Fitting a minibinder to dTDP-4-dehydrorhamnose 3,5-epimerase

Toward the C-terminal end of Escherichia coli dTDP-4-dehydrorhamnose 3,5-epimerase, short helices and loops form a surface where charged and hydrophobic side chains mingle. A helical minibinder of 69 residues covers this patch. All structures and binding outcomes here are computed predictions, not laboratory measurements.

Target sequence: MNVIRTEIEDVLILEPRVFGDDRGFFYESFNQSAFEHILGYPVSFVQDNHSRSSKNVLRGLHFQRGEYAQDKLVRCTHGAVFDVAVDIRPNSVSFGKWVGVLLSADNKQQLWIPKGFAHGFLVLSDIAEFQYKTTNYYHPESDCGICWNDERIAIDWPQTSGLILSPKDERLFTLDELIRLKLIA

Starting binder: QSAAENQASIQKTVRLFKAYSEVKKANGGKESPESKKLLEDSGKAYSRAYQYITKAEARQLLRKLMAYN

The binder's second helix meets target R65, E141, D143 and L183. Its third helix lies against target E177, R180 and L181, and both reach R171 and F173. Each trial mutates the template, meaning the best design so far, and is compared with it.

Q: Do Y46L and Y50N compromise predicted binding relative to the starting template?

A: Yes, they compromise it, so neither is kept. Both sit in helix 2. L46 still rests against target F173 and L183. N50 retains a backbone hydrogen bond to target R171, but loses the tyrosine's other hydrogen bonds and its packing against R171, L172 and F173. Asparagine may be too small and polar here, though the two mutations are not tested separately.

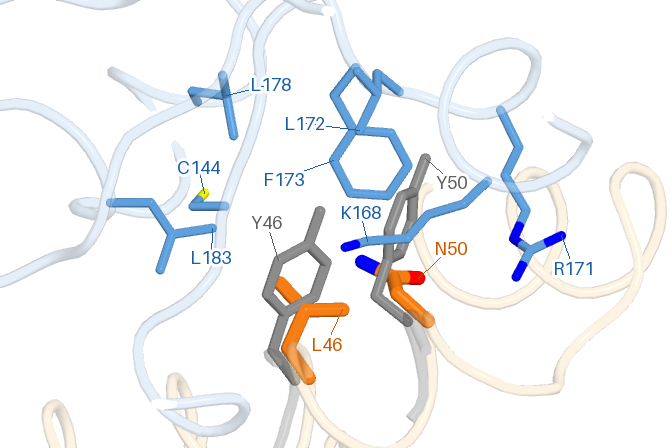
Y50N and Y46L, with old side chains in gray and new ones in orange, beside target R171, L172, F173 and L183 in blue. In every panel, a dashed line is a polar contact in that particular model; the text follows the consensus of the predictions, so the two can differ.

Q: What do S47A and R48K do to modelled binding?

A: They weaken it, and the template stands. In helix 2, alanine lacks the hydroxyl that bonds to target R65 and the backbone of E141 and D143. Lysine keeps arginine's charge but not its salt bridge to target E141. Either loss could contribute.

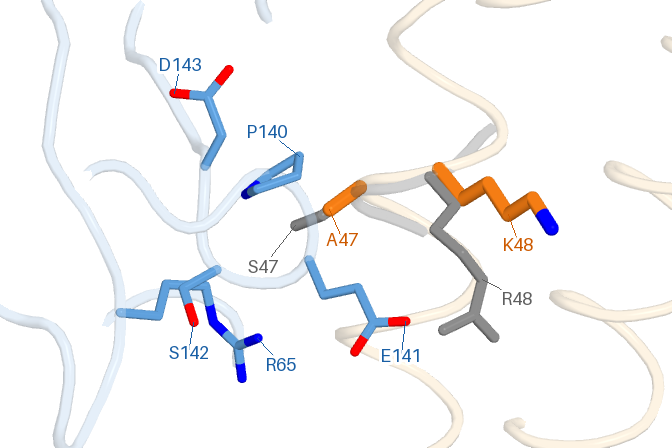
S47A and R48K near target R65, E141 and D143.

Q: Is the binder predicted to bind better with Q51K and L65A?

A: No, far worse, and both are dropped. In the template, Q51 in helix 2 hydrogen bonds to target D143 and R171, while L65 in helix 3 leans on target L181. The mutant cannot be placed reliably on the target, so there are no new contacts to explain the result.

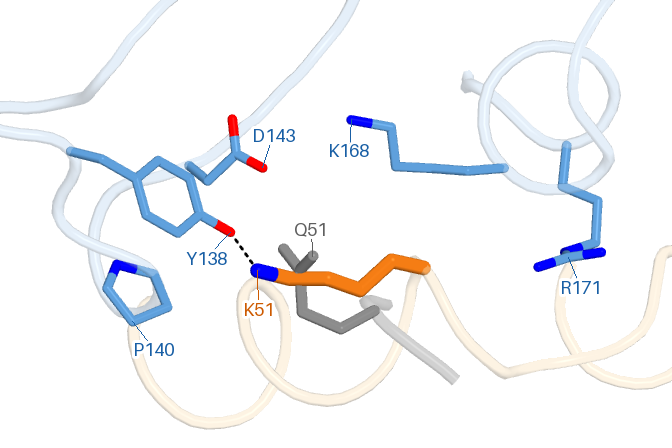
Q51K with target Y138, D143, K168 and R171.

Q: Do G43R, Y46V and Y50M compromise computed binding relative to the template?

A: No, they improve it, and all three helix 2 mutations are carried forward. R43 keeps glycine's backbone bond to target R65, adds packing against R65 and L183, and hydrogen bonds to the backbone of K182, although it brings a positive charge close to R65. V46 touches target L183 but no longer F173. M50 gives up tyrosine's side-chain hydrogen bonds yet still covers target R171, L172 and F173, which suggests that nonpolar bulk is enough there. No single mutation can claim the gain.

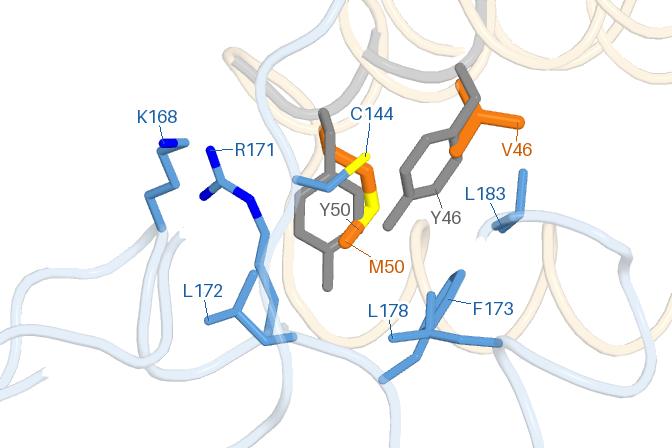
Y50M and Y46V beside target R171, L172, F173 and L183.

Q: What does M66V do to binding?

A: Nothing notable; predicted binding holds steady, and the template keeps methionine. From helix 3, M66 spans target E177, R180 and L181, whereas the shorter valine reaches only R180. The extra packing seems to matter little, although a new salt bridge from binder E40 to target R65 could be compensating.

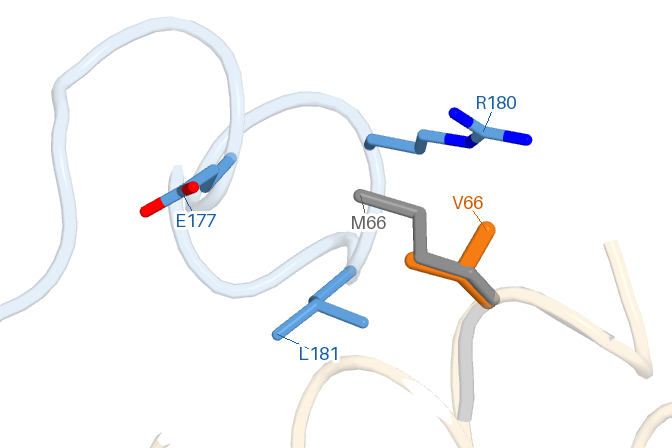
M66V facing target E177, R180 and L181.

Q: Is the binder expected to bind better with K24E, M50E and Q51V?

A: No, far worse, so all three are discarded. K24E in helix 1 removes a positive charge near target K182, but the glutamate hardly reaches that lysine. E50 loses the packing against target R171, L172 and F173, and V51 loses hydrogen bonds to target P140 and R171. A carboxylate probably suits the leucine and phenylalanine poorly, though its share of the damage is unknown.

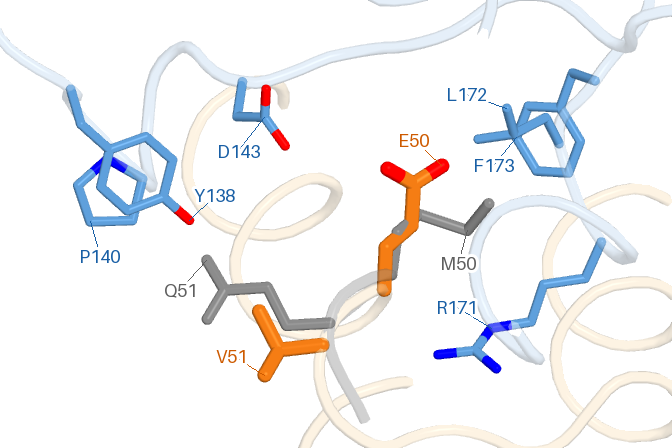
M50E and Q51V near target P140, R171, L172 and F173.

Q: Do Q51E and R59K compromise predicted binding relative to the template?

A: Yes, they do, and the template is unchanged. E51 gains a hydrogen bond to target Y138 and a salt bridge to K168, but sits near the negative D143. In helix 3, K59 loses arginine's salt bridge to target E177. Repulsion, the missing bridge or both may outweigh the new contacts.

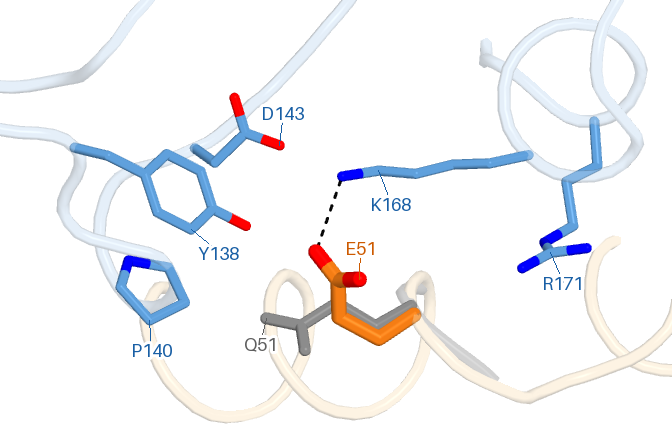
Q51E among target Y138, D143, K168 and R171.

Q: What does M66E do to modelled binding?

A: It strengthens it slightly, and E66 joins the template. Glutamate trades methionine's packing against target E177, R180 and L181 for a salt bridge to R180. Together with the neutral valine result, this suggests that a complementary charge is worth a little more here than nonpolar contact.

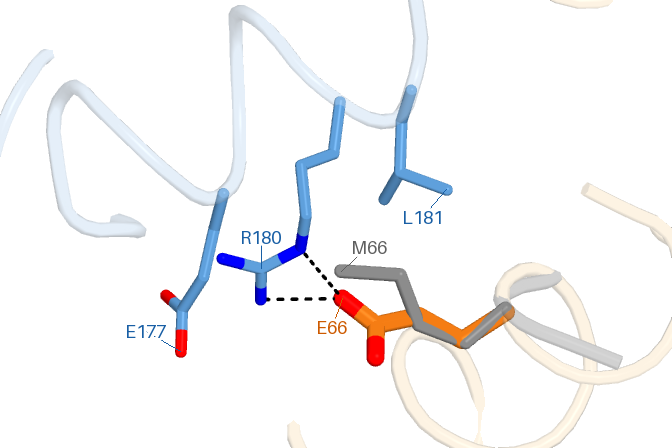
M66E beside target E177, R180 and L181.

Q: Is the binder predicted to bind better with V46F?

A: No, about the same, so valine stays. Phenylalanine keeps the contact with target L183 and extends to F173, while binder A58 shifts from target R171 to F173. With binder M50 and L62 already against F173, further coverage may add little.

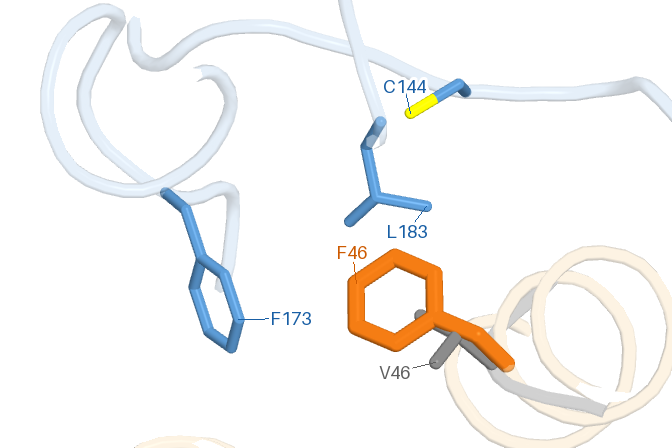
V46F with target C144, F173 and L183.

Q: Does S42Y compromise computed binding relative to the template?

A: No, it is a slight improvement and is adopted. Serine at this helix 2 position has no lasting contact with the target. Tyrosine is long enough to lie against target L183 and hydrogen bond to the backbone of L181. This pairing of ring and hydroxyl plausibly explains the gain, even as binder Y20 loses contact with target K182.

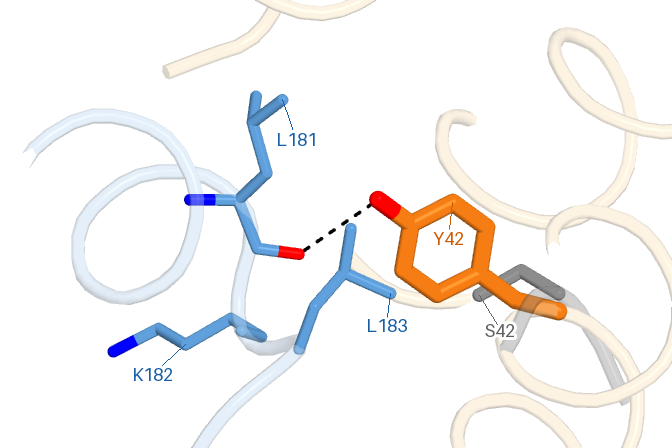
S42Y next to target L181, K182 and L183.

Q: What does Y52N do to binding?

A: Very little in the prediction, and the template retains tyrosine. At the end of helix 2, either residue only grazes target R171, which probably explains the tolerance. Elsewhere, binder F17 settles against target L181 and binder E66 comes near the like-charged target E177.

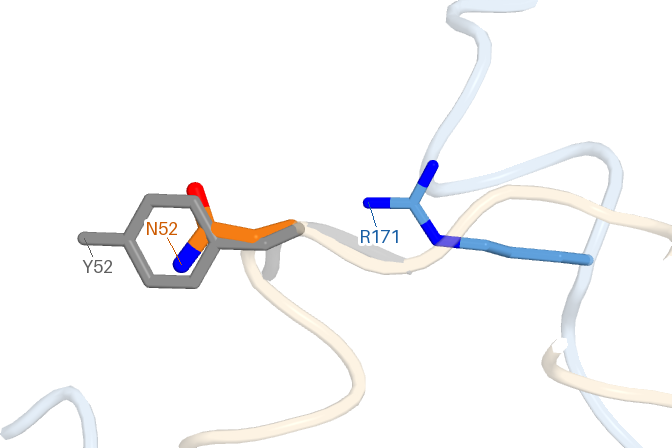
Y52N near target R171.

Q: Is the binder expected to bind better with F17Y and S47A?

A: Yes, slightly better, and both enter the template. In helix 1, F17 only brushes target L181 and K182, whereas Y17 packs against K182. A47 again gives up serine's hydrogen bonds while staying against target E141, and binder A58 gains contact with target F173. Those bonds appear dispensable in this template, but the trial cannot tell which mutation helps.

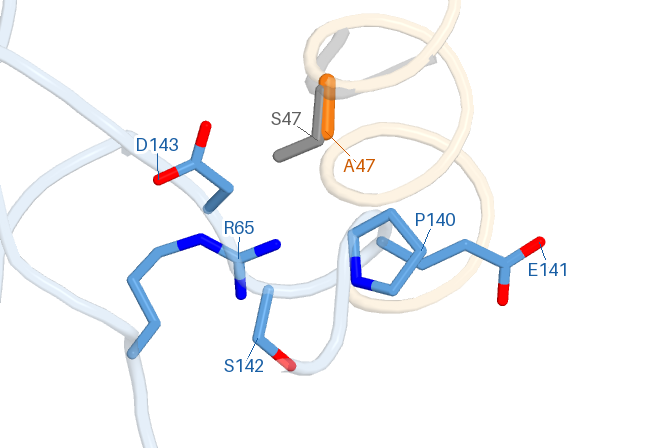
S47A facing target R65, E141 and D143.

Q: Does A58S compromise modelled binding relative to the template?

A: No, it roughly matches it, and alanine stays. A58 in helix 3 rests on target F173, while the more polar serine only skims R171 and F173. This small contact seems to contribute little.

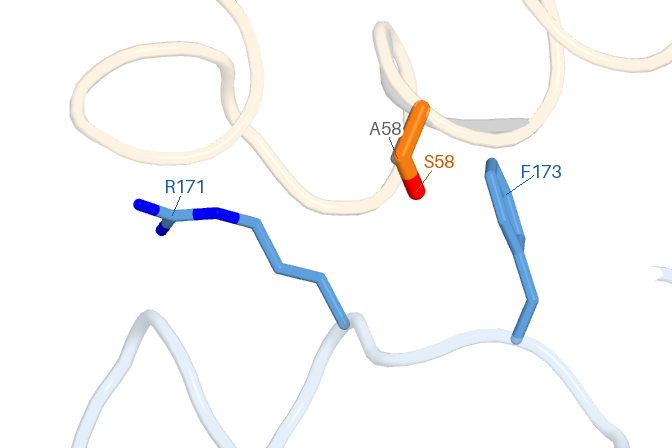
A58S beside target R171 and F173.

Q: What do Y17N and A47S do to predicted binding?

A: They weaken it, so neither is kept. S47 regains its hydrogen bonds to target R65, E141 and D143, and N17 replaces packing against target K182 with a hydrogen bond. Among other shifts, binder K44 gains a salt bridge to target E141, while binder Y42 and A58 lose their packing against target L183 and F173, respectively. The added polar contacts may not repay the lost packing, though neither mutation is isolated.

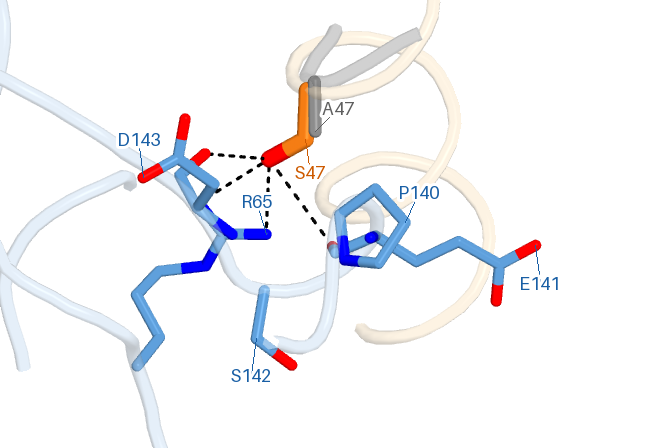
A47S near target R65, E141 and D143.

The best design overall carries F17Y, S42Y, G43R, Y46V, S47A, Y50M and M66E. It is predicted to bind far better than the starting binder, with a confidently modelled interface.

Final binder: QSAAENQASIQKTVRLYKAYSEVKKANGGKESPESKKLLEDYRKAVARAMQYITKAEARQLLRKLEAYN

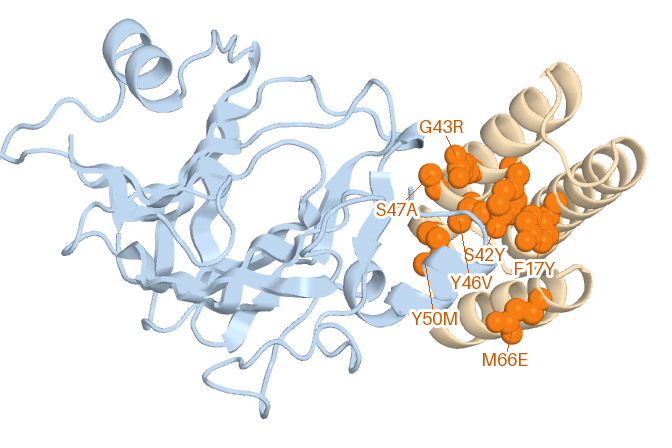
The final complex, with the target in pale blue, the binder in pale orange and side chains that differ from the start as orange spheres.

The predictions favor a binder that covers two target stretches, R171 to F173 and L181 to L183. The first appears to want a sizeable, largely nonpolar side chain at binder position 50, with the backbone of positions 50, 51 and 53 hydrogen bonding to R171. The second is met by binder tyrosines 17 and 42, arginine 43, leucines 62 and 65, and a hydrophobic residue at 46, where valine suffices. Opposite charges complete the interface, pairing binder R59 with target E177 and binder E66 with target R180.

Binder positions 52 and 58 tolerate the mutations tried, and serine at 47 is not required. The predictions argue against asparagine or glutamate at 50, asparagine at 17, alanine at 65, lysine at 48 or 59, and replacing Q51, although each of these warnings comes from mutations made in combination.